The target was a Knr4/Smi1-like domain-containing protein from Planctomycetia.

Target sequence: MADIDSLIQQLDQSGKDVFWQGKASQESIEKLESLLGSRLPVSFKTFLAEYGGGGVVEEEVSGIEDDDPTLEHRGTVYGDTLLCREDYSLPENLVVIYLGADDVVWCLDVSQFDGDECPVVAFDVFSKSTKPLAPTFNDFLAEYLTLRISA

Starting minibinder sequence: MVKFTPAMMAFKEKMKKKRSPKDSRKIVKYLLYLAYLAEKGRISFDLEELKKRVPSITEEDFEEMKEVVKEYIEIKKAEKKELEEKQ

The two are predicted to dock like this:
């Protein structure tokens, strides 16, 4: 099992330009779930509670800005999800956690919960299909961090 | 999805030179959001709300941001007209 806090410390010390939104309150996370119309996996909620979103600058994982889940700015989970629903016909069972350059869209598939976790998938904005990226958010996040620590 | 015009790129670079990476990112993400809303006919400019998040934003920078968004809207209108004239 990856120790996410340790990997984040390593990324913070890597010399890369790193940004974290800051802790999100339980109230904000619950409001986000209400806004999205679905529950979120425990691993992602834990990440939001501790770090709020972020990562390497220009490659940030979507989060909650200023502890306000209603903000529709780029880089917020709610804003990125709404944008993709409106512009790319993103299915309602997908929640955006990364909206990158060149139409890269990485999502939680909340229709595929196994216990408290659901997988991370890549959504193809052209074909509208998905491809698996990781079995859980923490698996995805560990890989995200590990790759950027070593690169 | 909103793609940067040359004016948006120039504004982004100007903000990056004047501010910390954190503050410039907030300004750029807000600019992208405004452009998105403008395409949907829902634009609303609120300097005081942006100042709460980026206290270093000046009235001059905010007016420049508004002009950049207005230009974006005109470019999108022109592109839409050209597409409608093609079969």

All structures and outcomes here were computed rather than measured, so experiments might tell a different story.

## Trial 1: Arg42His

We began with Arg42His, in a loop of the binder, and predicted affinity fell. The model could not reliably place either the starting design or this variant on the target, so there were no trustworthy contacts to compare. The starting design remained the incumbent.

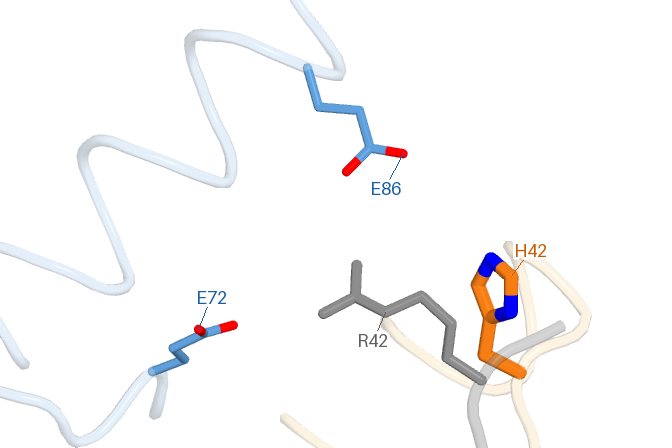
Arg42His near target Glu72 and Glu86, with the old side chain in gray, the new one in orange and the target's residues in blue. Throughout, dashed lines are the polar contacts of just the one model drawn; only those that persist from model to model count as bonds in the text.

## Trial 2: Arg42Ile

Arg42Ile, at the same loop position, was inferior by the score. Again the placement was uncertain. Isoleucine, like histidine, gave up arginine's long reach and dependable positive charge, which may have mattered against an acidic target.

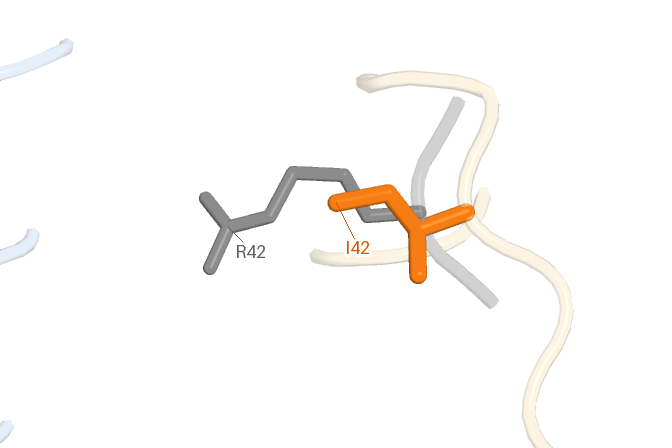
Arg42Ile, with the old binder laid onto the new pose and no target residue near enough to draw.

## Trial 3: Met1Leu and Tyr33Asp

This trial paired Met1Leu, at the binder's N-terminus, with Tyr33Asp, in its second helix. Predicted affinity stayed about level, and the incumbent stood. With no dependable binding arrangement before or after, we could not tell whether both substitutions were neutral or one offset the other.

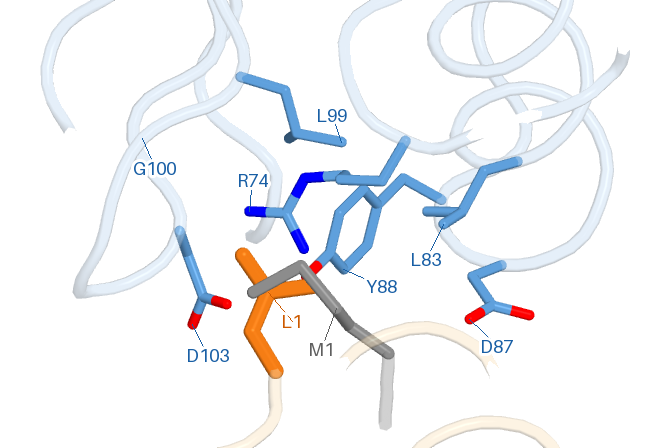
Met1Leu, with target residues including Tyr88, Leu99 and Asp103.

## Trial 4: Tyr36Ile

Tyr36Ile, in the second helix, made the design less likely to bind, by the model. An aromatic ring with a polar tip had become a smaller, purely hydrophobic side chain. The complex stayed unresolved, so contacts offered no explanation.

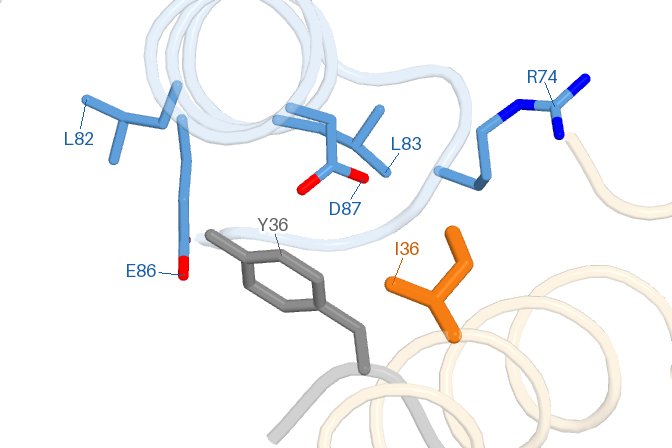
Tyr36Ile, with target residues including Leu83, Glu86 and Asp87.

## Trial 5: Lys29Asp

With Lys29Asp, also in the second helix, predicted affinity fell. The substitution turned a long, positive side chain into a short, negative one. Repulsion from the target's acidic surface was a plausible cause, though neither design docked convincingly enough to show it.

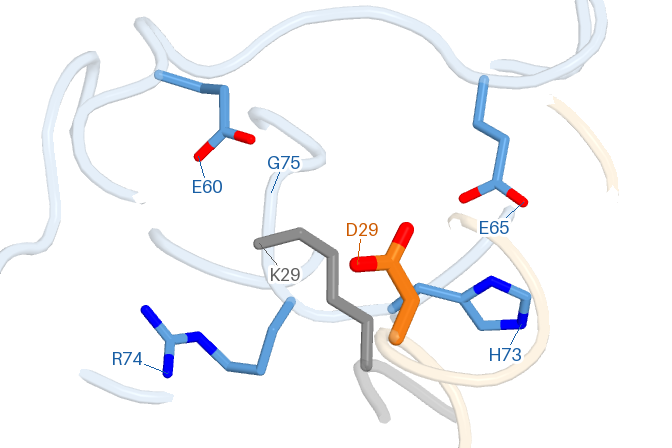
Lys29Asp, with target residues including Glu60, Arg74 and Gly75.

## Trial 6: Pro21Leu and Tyr36Arg

Next came Pro21Leu and Tyr36Arg, both in the second helix. The pair was superior by the score and became the incumbent.

For the first time, the model settled on a clear binding arrangement. Binder Leu21 rested against target Asp17 and Val57. Binder Arg36 lay against target Leu83, formed a salt bridge with Asp87 and hydrogen-bonded to Tyr88. Leucine offered hydrophobic bulk and suits a helix better than proline, while arginine could pair with an acid in a way that neither tyrosine nor isoleucine could. Either substitution, or both, might have supplied the gain.

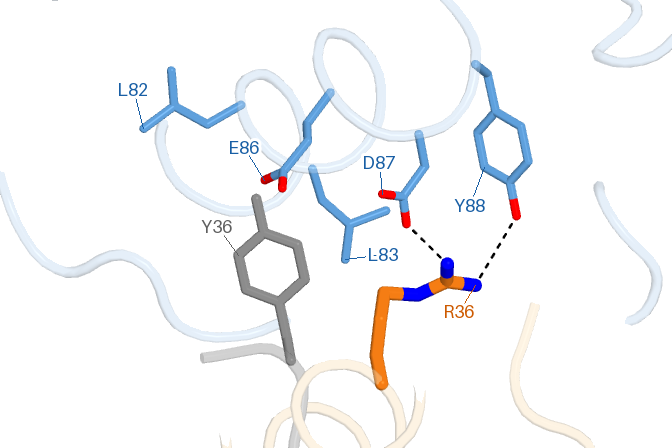
Tyr36Arg, with target residues including Leu83, Asp87 and Tyr88.

## Trial 7: Lys40Glu

Lys40Glu, further along the second helix, sent predicted affinity sharply down. Binder Lys40 had formed salt bridges with Glu86 and Asp87, on a helix of the target. With glutamate there, the model could no longer place the binder with confidence. The likely reason was that attraction to these neighboring acids had turned into repulsion.

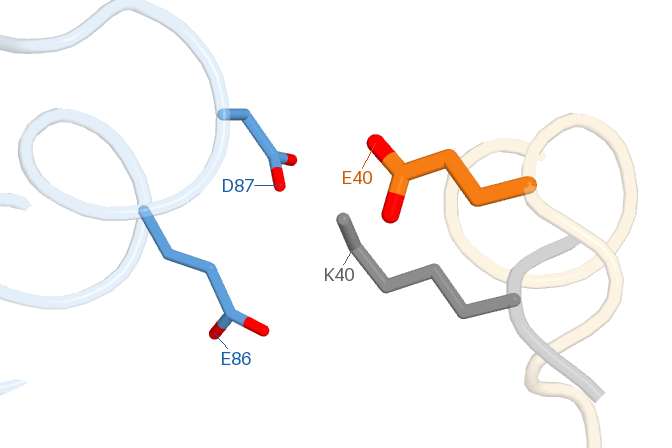
Lys40Glu, with target Glu86 and Asp87.

## Trial 8: Arg25His

Arg25His, in the second helix, was inferior by the score. Binder Arg25 had leaned on target Phe19 and formed a salt bridge with Glu60. Histidine kept the Phe19 contact but offered Glu60 only a hydrogen bond, probably a poorer match for a charged partner.

Elsewhere, binder Arg53 gained a salt bridge with target Asp66, while binder Met1 lost its backbone hydrogen bond to target Tyr88 and its contact with Asp103.

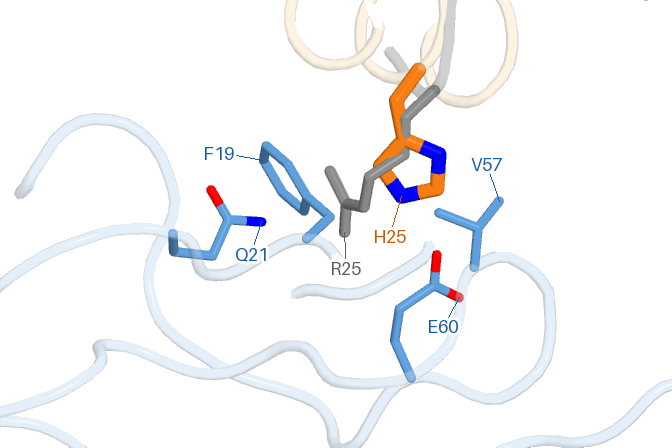
Arg25His, with target residues including Phe19 and Glu60.

## Trial 9: Met1Ala and Lys16Phe

Met1Ala, at the N-terminus, came with Lys16Phe, in the first helix. By the model, this design was less likely to bind.

Binder Met1 had nestled against target Tyr88, Leu99 and Asp103, with a backbone hydrogen bond to Tyr88, whereas binder Lys16 had only grazed target Asp17. The variant had no reliable placement. Alanine was presumably too small to fill methionine's space, but the phenylalanine could also have contributed.

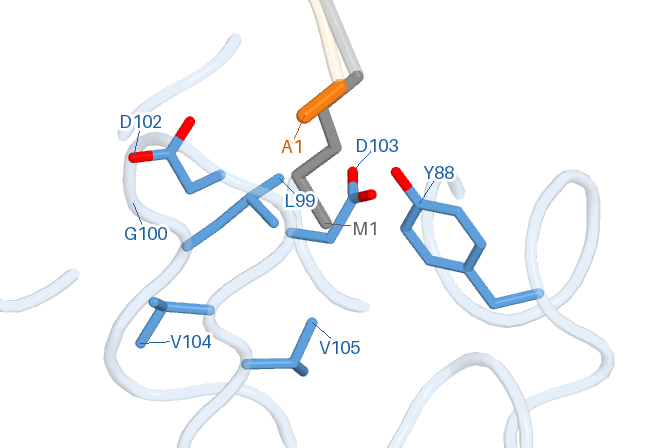
Met1Ala, with target residues including Tyr88, Leu99 and Asp103.

## Trial 10: Arg42Glu

Predicted affinity fell with Arg42Glu, back in the binder's loop. Arg42 had formed a salt bridge with target Glu86, and glutamate held no lasting contact at all. A new salt bridge between binder Lys26 and target Glu65 did not compensate. Together with the histidine and isoleucine results, this suggested that position 42 needed its positive charge.

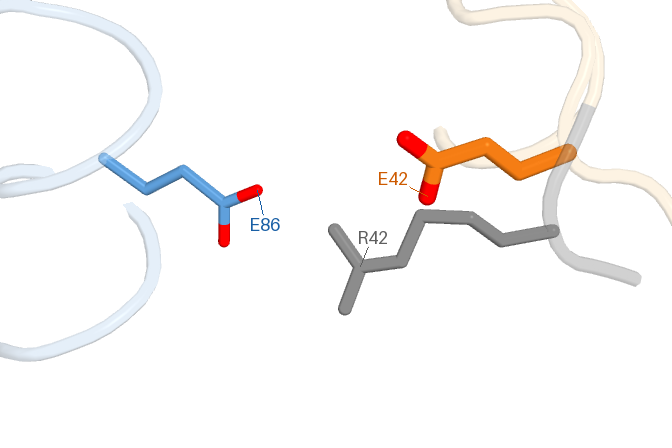
Arg42Glu, with target Glu86.

## Trial 11: Lys12Arg and Arg53His

Lys12Arg, in the first helix, and Arg53His, in the third, together gave a design far inferior by the score.

Binder Lys12 had lain against target Glu58 and formed a salt bridge with it. Binder Arg53 had rested on target Leu71 and His73, hydrogen-bonding to the latter. After the substitutions, the binder's placement became uncertain. Arg53His was the more drastic chemical change, sacrificing reach and most of the charge, but the trial could not separate its effect from that of Lys12Arg.

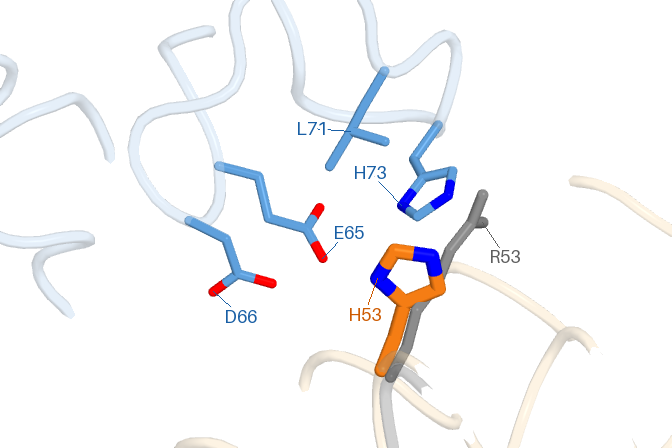
Arg53His, with target Glu65, Asp66, Leu71 and His73.

## Trial 12: Lys3Pro and Leu21Lys

This trial combined Lys3Pro, in the N-terminal loop, with Leu21Lys, in the second helix. The result was much less likely to bind, by the model.

Binder Lys3 had merely brushed target Asp102, while binder Leu21 had sat against target Asp17 and Val57. The model found no convincing arrangement for the variant. A charged lysine may have suited the hydrophobic Val57 poorly, even with an aspartate nearby, although proline could also have disturbed the backbone near binder Met1.

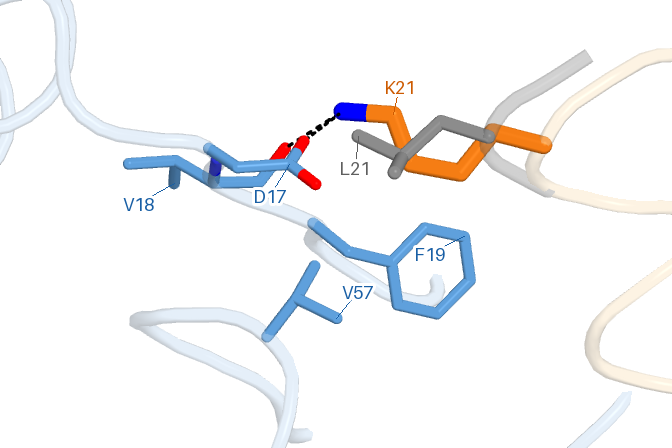
Leu21Lys, with target Asp17, Val18, Phe19 and Val57.

## Trial 13: Arg25Ala and Lys29Gln

Arg25Ala and Lys29Gln lay a turn apart in the second helix, and together they lowered predicted affinity.

Both original side chains had formed salt bridges with target Glu60. Binder Ala25 kept the contact with target Phe19 and added Val57, but could not pair with the acid. Binder Gln29 only skimmed target Phe19, Glu60, Arg74 and Gly75. Leaving Glu60 without these partners was a plausible cost.

The binder also shifted. Its Lys16, Leu21 and Lys22 gained contacts with target Asp17, Val18 and the Gln21 backbone, respectively, while its Met1 came away from target Tyr88 and Leu99.

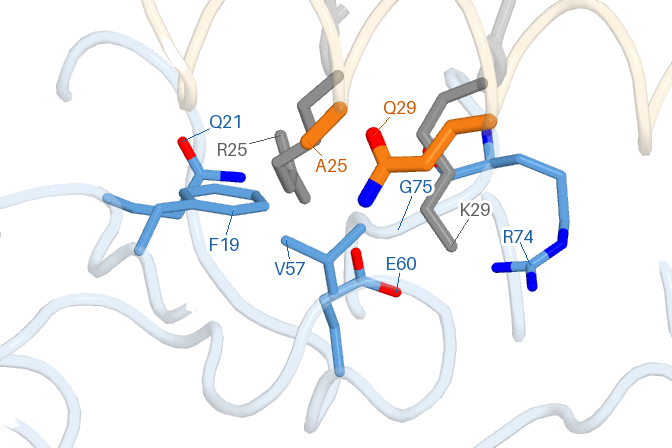
Arg25Ala and Lys29Gln, with target residues including Phe19, Val57, Glu60 and Arg74.

## Trial 14: Lys29Tyr

With Lys29Tyr, in the second helix, predicted affinity rose, and this design became the incumbent.

Binder Lys29 had formed a salt bridge with target Glu60, but it had also pressed against Arg74, bringing like charges together. Tyrosine hydrogen-bonded to Glu60 and laid its ring against Glu60, Arg74 and Gly75. It seemed to relieve the repulsion while covering a surface that the smaller aspartate and glutamine could not. Elsewhere, binder Lys26 gained a salt bridge with target Glu65, and binder Leu32 lost touch with target Arg74.

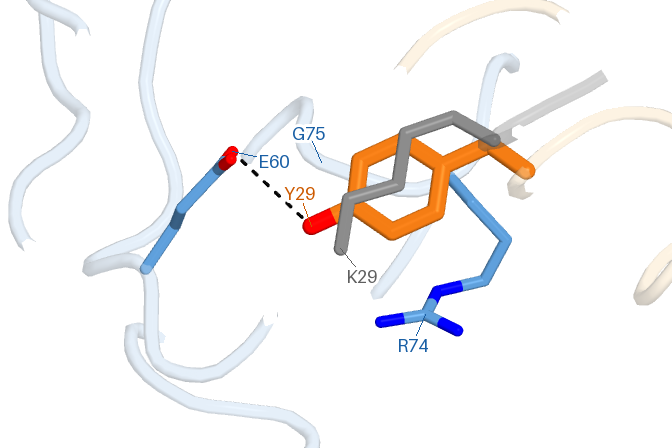
Lys29Tyr, with target Glu60, Arg74 and Gly75.

## Trial 15: Phe4Pro

Phe4Pro, in the N-terminal loop, proved inferior by the score. Neither side chain held a consistent contact with the target, so the effect was probably indirect, perhaps through a stiffened backbone.

Binder Met1 lost contact with target Tyr88 and Asp103, and the salt bridge from binder Lys26 to target Glu65 disappeared. Binder Tyr30, Tyr33 and Arg53 gained contacts with target His73, Glu72 and Glu65, respectively, but these did not make up the difference.

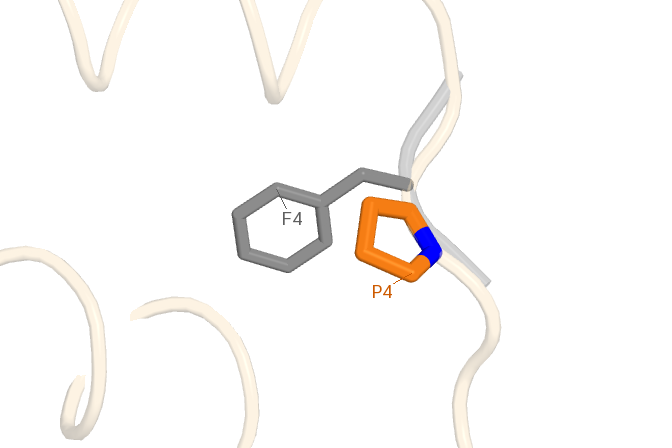
Phe4Pro, with the old binder laid onto the new pose and no target residue within drawing range.

## Trial 16: Glu71Asp

Glu71Asp, in the binder's fourth helix, left the design less likely to bind, by the model. Neither residue engaged the target persistently, and binder Lys3 even gained a salt bridge with target Asp102, so the contacts did not explain the decline. Aspartate's weaker tendency to form helices was one possibility.

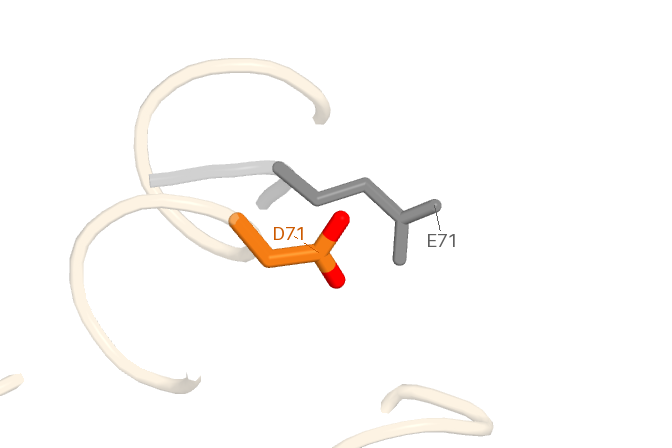
Glu71Asp, with no target residue close enough to show.

## Trial 17: Tyr33Glu

Tyr33Glu, in the second helix, raised predicted affinity greatly and gave us a new incumbent.

Binder Tyr33 had made no sustained contact with the target. Glutamate lay against target Arg74 and hydrogen-bonded to its backbone. A negative charge plausibly suited this positive spot on a largely acidic surface. Aspartate here had brought no gain in trial 3, but it was shorter, came with Met1Leu and was tried before the binder had a settled placement.

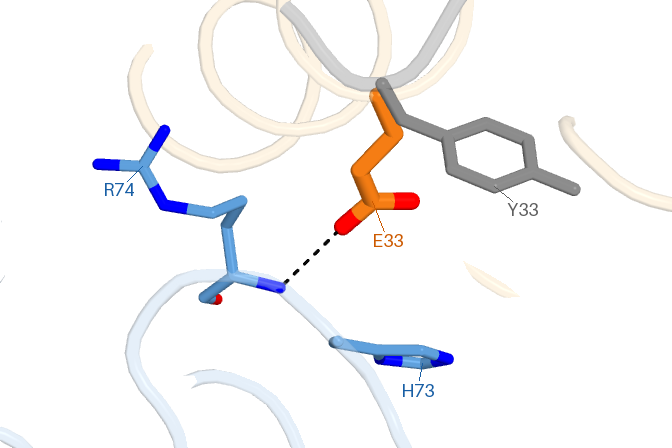
Tyr33Glu, with target His73 and Arg74.

## What the predictions favored

The best design carried Pro21Leu, Lys29Tyr, Tyr33Glu and Tyr36Arg. It was far superior to the start by the score, and its interface was modelled with confidence.

Final sequence: MVKFTPAMMAFKEKMKKKRSLKDSRKIVYYLLELARLAEKGRISFDLEELKKRVPSITEEDFEEMKEVVKEYIEIKKAEKKELEEKQ

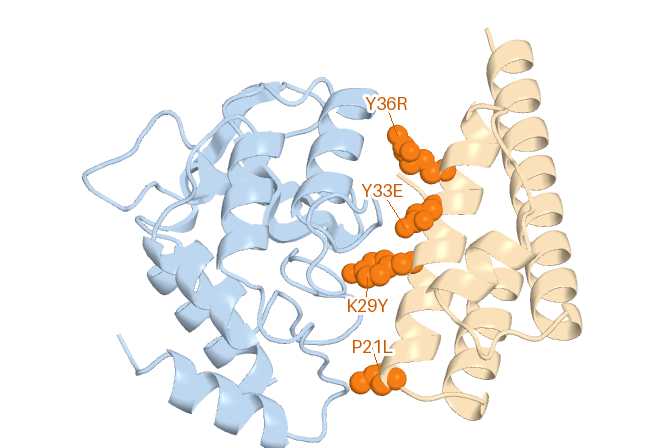
The whole final complex, with the target in pale blue, the binder in pale orange and the side chains that differ from the start as orange spheres.

The binder's second helix carried most of the interface, and the predictions favored long, positive side chains facing the target's acids. Binder Arg36 and Lys40 paired with target Glu86 and Asp87, and binder Arg42 joined them at Glu86. Binder Arg25 met target Glu60, while binder Lys12 and Lys26, neither substituted on its own, met target Glu58 and Glu65.

Around target Arg74, the preference changed. There the model favored tyrosine at binder position 29, to cover the loop and hydrogen-bond to Glu60, and glutamate at position 33, to reach the Arg74 backbone.

Packing completed the interface, though the evidence was less direct. Binder Leu21 sat on target Asp17, Val18 and Val57, binder Lys22 and Arg25 on target Phe19, binder Met1 on target Tyr88, Leu99 and Asp103, and binder Arg53 on target His73. The paired trials suggested keeping sizeable hydrophobic side chains at positions 1 and 21, and arginine at 53.

The predictions argued against acids at binder positions 29, 40 and 42, and against shorter, uncharged replacements for the arginines at 25 and 42. They also disfavored proline at 4 and aspartate at 71, even though neither position had a lasting contact with the target.